The target is the chemotaxis protein CheY from Gammaproteobacteria.

Target sequence: MKENHKNKHLVIIEDDVELAILLSAFFEKNGFSVCLKHSGKAGLEYSLKHQPDFVLLDLMLPEVDGICVCRALQNRFQGKIIVLTASEDDIDQIMLLEMGADDYIQKPVNPRIILARLRNLIRLSTHCQSNQPSEQLSIGPFQLNFPRRSVYKDERNLEMTDSEFTLFSLLARNADNIVTRDDISRQLFGRDFDGLDRSIDNKVMNLRKKIGDELPYQFIITVRGKGYLLVNDKQEACY

Starting minibinder: SPNLTPEEREQREANDLEAITLFFFMLQWRRARPIPPEEQERLQEFYDMQRRGEPIDMDELRELYLAINAQ

Modelled complex:
């Protein structure tokens, strides 16, 4: 009998060997195939070569080493990067997300919370793929290719990151309709919006830059107190 | 013990997973906020016992967790 189930591949980058062993034992007992790396360099090399589904990055070193790993993986890594951070500083968290982290979690953290977020990301990815009615979607000057996870504007590849494509896809599938910050948080991070998290607003700002949406914004519109919407090209016909 | 009932084995596995969870939570503090020496020694004893597969008094481990978090 053939197995149809595959465990998700998780790389844990953690320089504290004792913590790494505990995390590995925890996630293996919870259905992951785990690889441990004890330095940013070893973790980066492994992740680029083997393309795990998730990288869990927990370095004791200054956040610069974590930022360097995220930057080096940017545009070269297909999976999700989750960073465990001791920093409460909004600027550090913004830098991590801008450098390619898909999520961050403040320490101290119960590993059950990390597990719940990984499972939510798995569930959302499967659900999103199951709900793709076609391989391509055209909206305004944009062409979305769902299998390649790429967006083109007038035949030019915009070279979106995975999280940028996910966000743009969500907006595009709901064109002309408000997508709440709560919907975005659940889709990108697998968690409810807490009212204070600025990571969504920063991802929208980066997405605007990538698609060439400058003030006054014409593609992605902020709906104050509610969320965001992507304008369908048909709205140019003022009725 | 080799004579555990199925229910006792299930409880032992649940306790083991809880112990791993508590060890990780407590140990991730140690480099940012050192654990006092007496509590560190107790924590190490529990951790070594868990690694050897010895049963752990989960009430004592939970009490250690609460004591470390009270700081």
């Amino acid at each position: 009998m053939k197995e149809n189930h595959k465990n998700k591949h998780l790389v844990i980058i953690e320089d504290d060997v004792e913590l790494a062993i505990l995390l590995s034992a925890f996630f293996e007992k919870n259905g992951f195939s785990v690889c441990l790396k004890h330095s940013g360099k070893a973790g980066l090399e492994y992740s680029l070569k083997h393309q795990p589904d998730f990288v869990l990055l927990d370095l004791m070193l200054p956040e610069v080493d974590g930022i360097c790993v995220c930057r080096a993986l940017q545009n070269r890594f297909q999976g999700k990067i989750i960073v465990l951070t001791a920093s409460e500083d909004d600027i550090d968290q913004i830098m991590l997300l801008e450098m390619g982290a898909d999520d961050y979690i403040q320490k101290p953290v119960n590993p059950r919370i990390i597990l719940a977020r990984l499972r939510n990301l798995i569930r959302l990815s499967t659900h999103c793929q199951s709900n793709q009615p076609s391989e391509q979607l055209s909206i305004g000057p944009f062409q979305l290719n769902f299998p390649r996870r790429s967006v083109y504007k007038d035949e030019r590849n915009l070279e979106m990151t995975d999280s940028e494509f996910t966000l743009f896809s969500l907006l595009a599938r709901n064109a002309d309709n408000i997508v709440t910050r709560d919907d975005i948080s659940r889709q990108l991070f697998g968690r409810d919006f807490d009212g204070l998290d600025r990571s969504i607003d920063n991802k929208v700002m980066n997405l605007r830059k990538k698609i060439g949406d400058e003030l006054p914004y014409q593609f992605i519109i902020t709906v104050r107190g509610k969320g965001y919407l992507l304008v369908n090209d048909k709205q140019e016909a003022c009725y | 013990s080799p004579n555990l009932t199925p229910e006792e084995r299930e409880q032992r596995e649940a306790n083991d997973l809880e112990a791993i969870t508590l060890f990780f939570f407590m140990l991730q503090w140690r480099r940012a906020r050192p654990i006092p020496p007496e509590e560190q020694e107790r924590l190490q004893e529990f951790y070594d016992m868990q690694r050897r597969g010895e049963p752990i008094d989960m009430d004592e481990l939970r009490e250690l967790y609460l004591a470390i978090n009270a700081q």

All structures and binding changes here are computational predictions, not measurements.

Q: Binder Gln28, in helix 1, rests against target Pro108 and hydrogen-bonds to the backbone of target Val109. What does the swap Gln28→Lys do?

A: Predicted affinity falls, and the model cannot place the binder reliably. Lysine probably cannot reproduce the amide's backbone hydrogen bond. The starting design remains the parent, the best design so far, on which the next step builds.

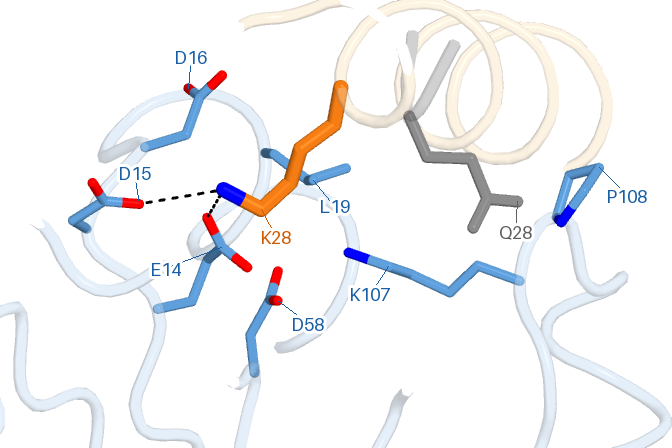
Gln28→Lys, with the old side chain in gray, the new in orange, and target residues including Lys107 and Pro108 in blue. Dashes in these pictures mark polar contacts in a single prediction; the description keeps to bonds found in a majority of the models.

Q: Binder Arg31 forms salt bridges with target Asp15 and Asp16. What happens when it changes alongside the glutamine, in Gln28→Val + Arg31→Trp?

A: The variant underperforms in silico and is dropped. Its placement is uncertain, but losing the hydrogen bond, the charge pairing or both could be responsible.

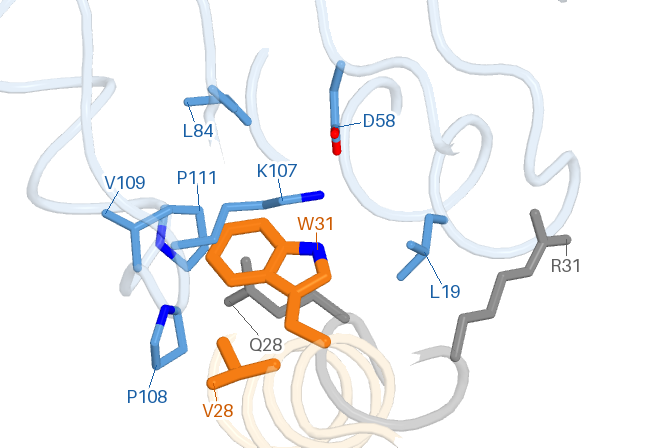
Gln28→Val + Arg31→Trp, overlaid on the parent's pose near target Leu19, Pro108 and Val109.

Q: Binder Tyr47, in helix 2, lies against target Glu18 and Leu22. How does Gln28→Tyr + Tyr47→Pro fare?

A: By the model, it is less likely to bind than the parent, which stays. No dependable arrangement emerges. The glutamine's amide is gone again, and proline may also disrupt helix 2.

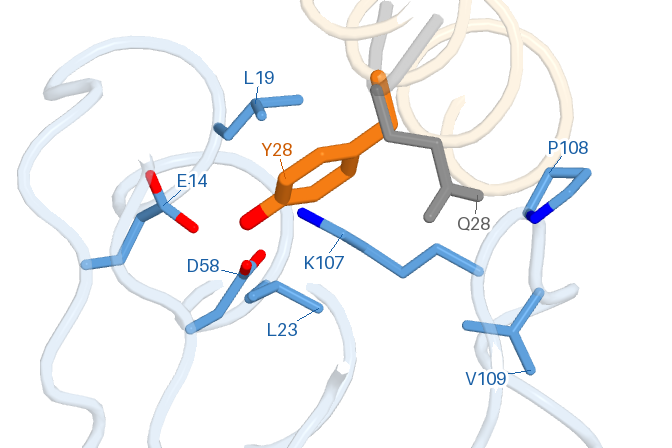
Gln28→Tyr, overlaid on the parent's pose beside target Lys107, Pro108 and Val109.

Q: Binder Arg30 pairs with target Asp16 and Glu18, on the acidic patch that Arg31 also uses. What comes of Gln28→Tyr + Arg30→Asn + Arg31→His?

A: These swaps are predicted to diminish binding and are discarded. The complex is too uncertain to read, though removing positive charge opposite acidic residues plausibly contributes.

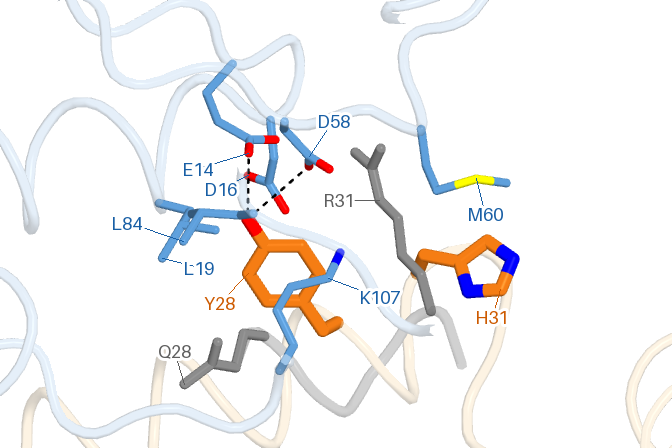
Gln28→Tyr + Arg31→His near target Glu14, Asp16 and Asp58.

Q: Binder Asp16 grazes target Lys29, binder Trp29 meets target Pro108, and binder Arg31 bridges to target Asp15 and Asp16. What about Asp16→Ser + Trp29→Ala + Arg31→Val?

A: Predicted affinity is about the same, and the parent stays. Serine still brushes target Lys29 and alanine still meets target Pro108, while valine has no lasting partner. Neither the large ring nor these salt bridges seem essential, although the swaps could offset one another.

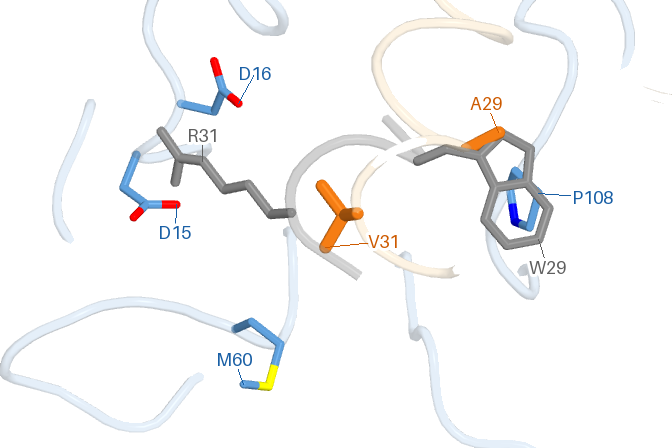
Trp29→Ala + Arg31→Val with target Asp15, Asp16, Met60 and Pro108.

Q: Binder Phe25 lies along the target loop of Pro108, Val109 and Asn110. What does Phe25→Leu do?

A: Predicted affinity rises sharply, and this variant becomes the parent. Leucine touches only target Asn110, so added contact does not explain the gain. Perhaps the rigid ring crowded the loop, and a smaller side chain lets the helix settle.

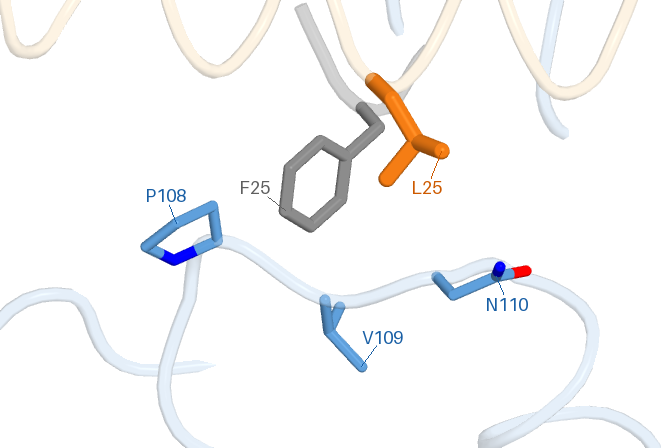
Phe25→Leu beside target Pro108, Val109 and Asn110.

Q: Binder Phe24 sits in a hydrophobic pocket of target Leu19, Leu22, Leu23 and Pro111, and binder Arg30 now pairs only with target Glu18. How does Phe24→Leu + Arg30→Tyr compare?

A: It underperforms the parent in silico and is set aside. Leucine misses target Leu19 and tyrosine finds no stable partner. Either loss might outweigh a new contact between binder Leu66 and target Leu215.

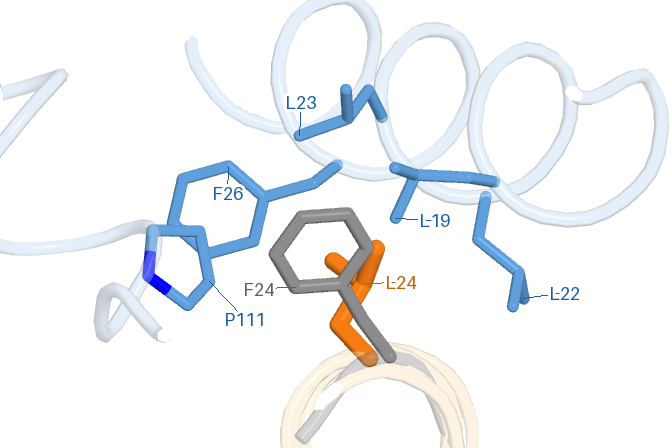
Phe24→Leu among target Leu19, Leu22, Leu23 and Pro111, with the parent overlaid on the new pose.

Q: With binder Phe24 in that pocket and binder Gln28 bonded to target Val109, what follows from Phe24→Trp + Gln28→Arg?

A: Predicted affinity falls steeply, so the parent stays. The model finds no convincing fit. Tryptophan may overfill the pocket, and arginine may fail to replace the backbone hydrogen bond.

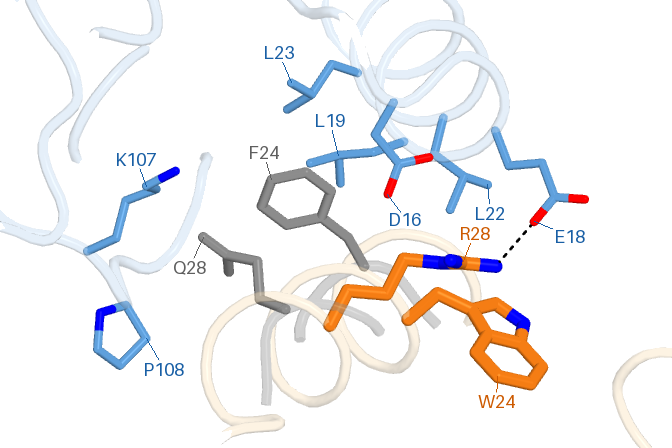
Phe24→Trp + Gln28→Arg near target Leu19, Leu22, Leu23 and Pro108.

Q: Binder Thr21 touches target Pro111. What is the effect of Thr21→Ile?

A: The variant is far less likely to bind, by the model, and is dropped. Without a trustworthy structure the cause is unclear, but the spot may be too tight for isoleucine or may favor threonine's hydroxyl.

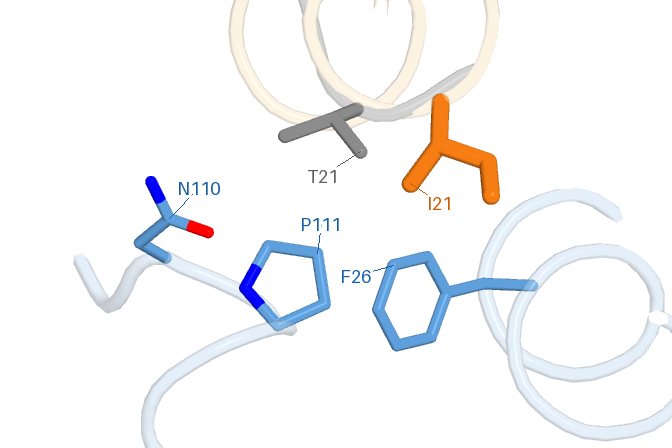
Thr21→Ile, overlaid on the parent's pose near target Phe26, Asn110 and Pro111.

Q: Binder Thr21 and Phe24 share target Pro111, while binder Trp29 leans on target Pro108. What does Thr21→Ile + Phe24→Tyr + Trp29→Arg bring?

A: It is predicted to diminish binding greatly and is not kept. The binder's position is again unresolved. Thr21→Ile did similar harm alone, so this step says little about the other swaps.

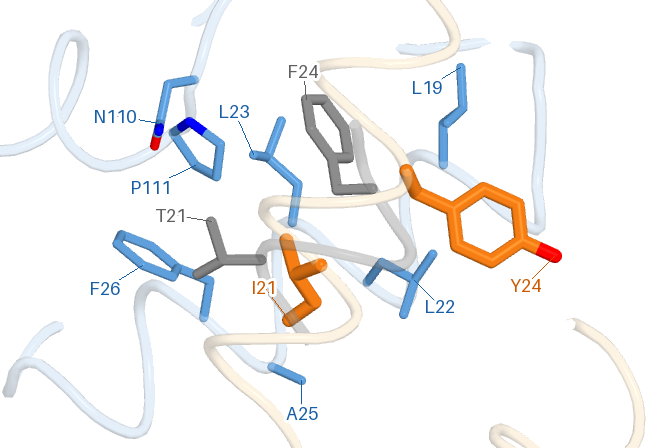
Thr21→Ile + Phe24→Tyr, overlaid on the parent's pose with target Leu22, Phe26 and Pro111.

Q: Binder Phe24 contacts the target's pocket leucines and Pro111. How does Phe24→Ile fare?

A: Predicted affinity holds roughly level, and the parent is retained. Isoleucine keeps those contacts and adds target Phe26. Binder Leu27 also reaches target Glu18 and Leu19, and binder Arg30 regains target Asp16. The pocket apparently does not require an aromatic ring.

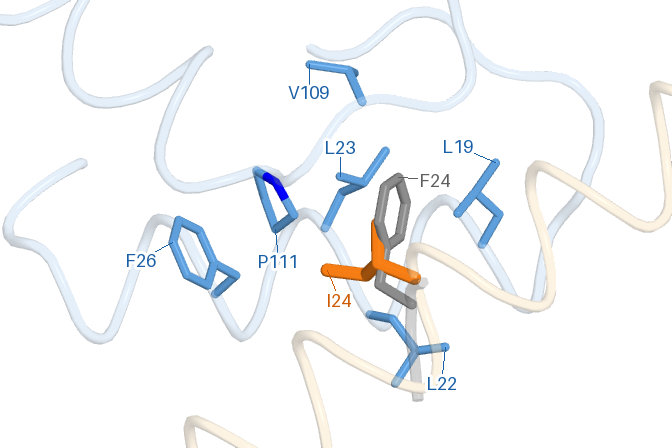
Phe24→Ile among target Leu19, Leu22, Leu23, Phe26 and Pro111.

Q: Binder Leu17 rests on target Phe26 and Lys29, binder Phe24 fills the pocket, and binder Arg31 touches target Leu19 and pairs with target Asp16. What about Leu17→Ala + Phe24→Tyr + Arg31→Met?

A: In silico it underperforms by a wide margin, leaving the parent in place. Tyrosine keeps the pocket contacts, but alanine only skims target Lys29 and methionine has no consistent partner. The losses at binder positions 17 and 31 are the likelier causes, though neither is isolated.

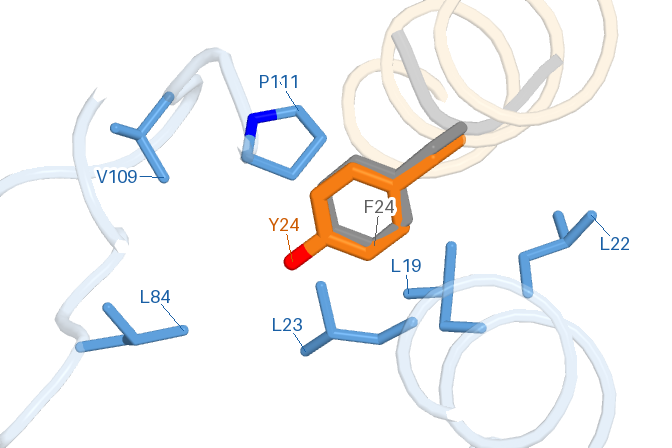
Phe24→Tyr with target Leu19, Leu22, Leu23 and Pro111.

Q: What happens when the binder's pocket residue is the only one changed, in Phe24→Leu?

A: Predicted affinity falls, and the swap is discarded. Leucine touches the same target residues as phenylalanine, so the contacts do not explain it. Since isoleucine is tolerated, shape probably matters more than size alone.

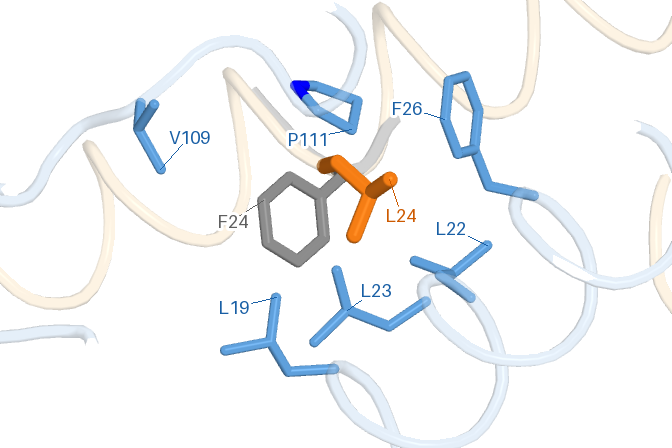
Phe24→Leu surrounded by target Leu19, Leu22, Leu23 and Pro111.

Q: Binder Phe24 occupies the pocket, whereas binder Gln50, in helix 2, has no regular contact with the target. What does Phe24→Tyr + Gln50→Trp do?

A: The pair is predicted to boost binding and gives the new parent. Tyrosine preserves the pocket contacts, and tryptophan covers target Ile21, Leu22 and Ala25. Binder Glu13 and Asp16 also gain salt bridges to target Lys29. Burying more hydrophobic surface is a plausible reason, but neither swap is tested alone.

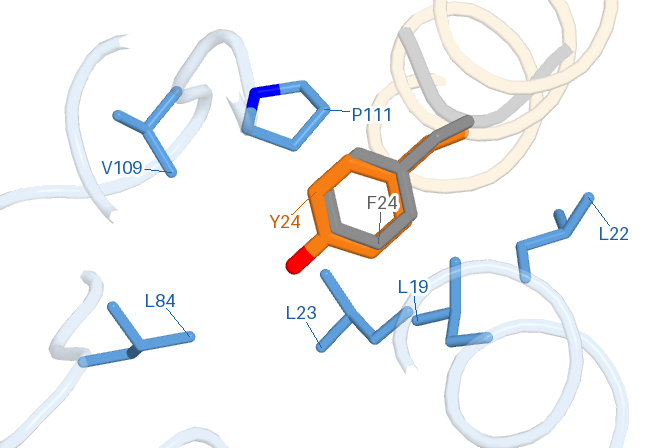
Phe24→Tyr amid target Leu19, Leu22, Leu23 and Pro111.

Q: Binder Asp16 now pairs with target Lys29, binder Phe23 touches target Leu22, and binder Glu41 has no persistent target partner. How does Asp16→Glu + Phe23→Ile + Glu41→Arg compare?

A: It outperforms the parent in silico and replaces it. Glutamate and isoleucine keep their predecessors' contacts, arginine gains none, and binder Glu13 loses its salt bridge. The contacts offer no clear explanation, though the longer glutamate might reach target Lys29 more comfortably.

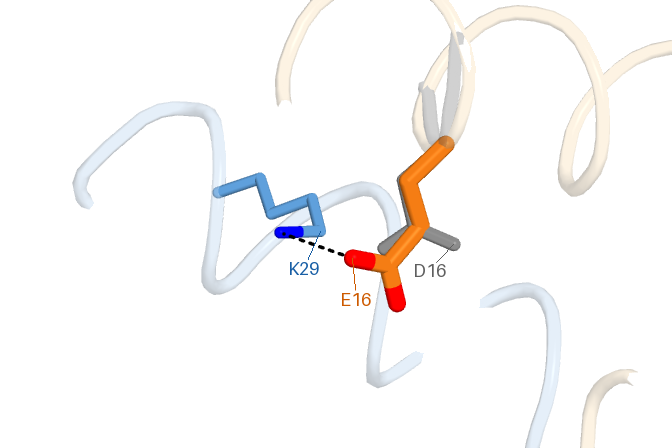
Asp16→Glu beside target Lys29, with the earlier binder overlaid on the new pose.

Q: Binder Leu27 sits against target Leu19. What comes of Leu27→His?

A: By the model, binding is about as likely as before, so leucine stays. Histidine retains target Leu19 and adds a hydrogen bond to target Asp16. The cost of stripping water from these polar groups may cancel the benefit.

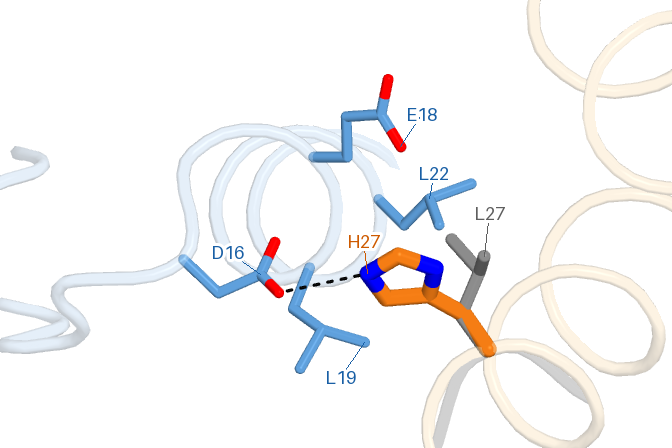
Leu27→His near target Asp16, Glu18 and Leu19.

Q: Binder Leu17 meets target Phe26 and Lys29, binder Leu22 makes no sustained target contact, and binder Arg30 pairs with target Glu18. What follows from Leu17→Tyr + Leu22→Glu + Arg30→His?

A: Predicted affinity falls a long way, and the parent stands. Tyrosine only grazes target Ala25 and Phe26, and neither glutamate nor histidine holds on to the target. The binder shifts, its Ile20 leaving target Ala25 and its Arg31 no longer nestling against target Asp16. A bulky ring at position 17 and the lost Glu18 salt bridge could both contribute.

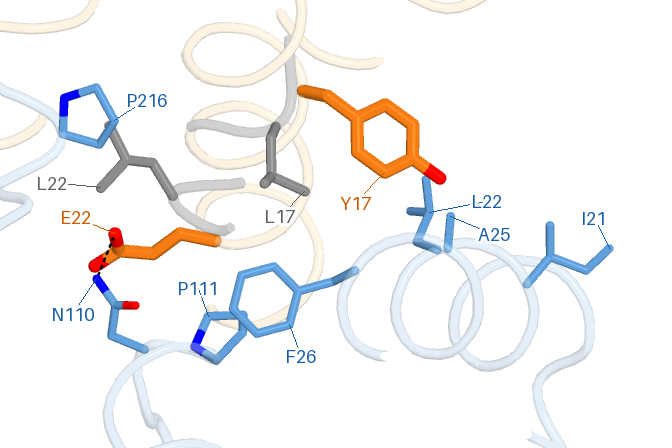
Leu17→Tyr + Leu22→Glu near target Ala25, Phe26 and Pro111, with the parent overlaid on the new pose.

Q: With binder Leu17 still against target Phe26 and Lys29, what does Leu17→Ile do?

A: It roughly matches the parent in silico and is not adopted. Isoleucine keeps both partners, suggesting that an aliphatic side chain of the same size serves equally well.

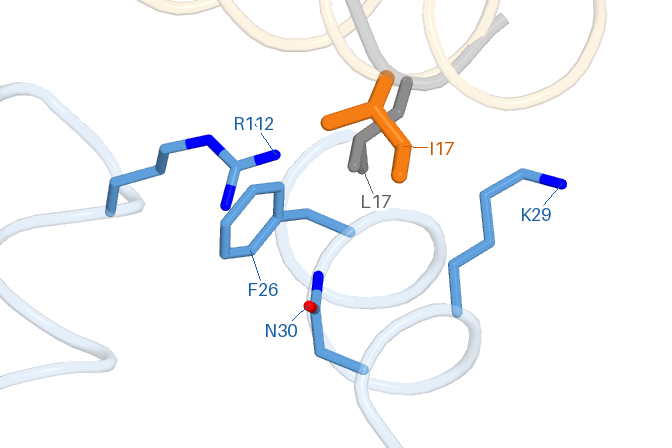
Leu17→Ile beside target Phe26 and Lys29.

The best design overall carries Asp16→Glu + Phe23→Ile + Phe24→Tyr + Phe25→Leu + Glu41→Arg + Gln50→Trp. Its predicted affinity is far above that of the starting design, and its interface is modelled with confidence.

Final minibinder: SPNLTPEEREQREANELEAITLIYLMLQWRRARPIPPEEQRRLQEFYDMWRRGEPIDMDELRELYLAINAQ

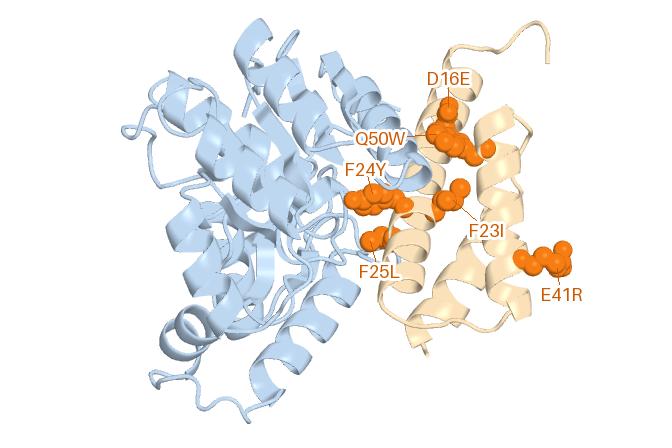
The final complex, with the target in pale blue, the binder in pale orange, and side chains that differ from the start as orange spheres.

The predictions favor a binder that covers the hydrophobic face of the target helix from Leu19 to Phe26. Binder position 24 is central: phenylalanine and isoleucine do about equally well, tyrosine fits in the best design, and leucine does worse. Around it, the binder is well served by leucine or isoleucine at 17, Ile20, Ile23 and Leu27, with Tyr47 and Trp50 extending the cover from helix 2.

Along the target stretch from Pro108 to Pro111, single swaps give the clearest guidance. The model prefers leucine to phenylalanine at binder position 25, threonine to isoleucine at 21, and glutamine, with its backbone hydrogen bond, to lysine at 28. At the edges, the best design matches charges: binder Glu16 faces target Lys29, binder Arg30 faces target Glu18, and binder Arg31, seemingly more dispensable, faces target Glu14 and Asp16.

The predictions argue against replacing binder Gln28 or enlarging Thr21. With less certainty, because these swaps come only in combinations, they also discourage removing Arg30 or placing alanine or tyrosine at 17, tryptophan at 24, or proline at 47.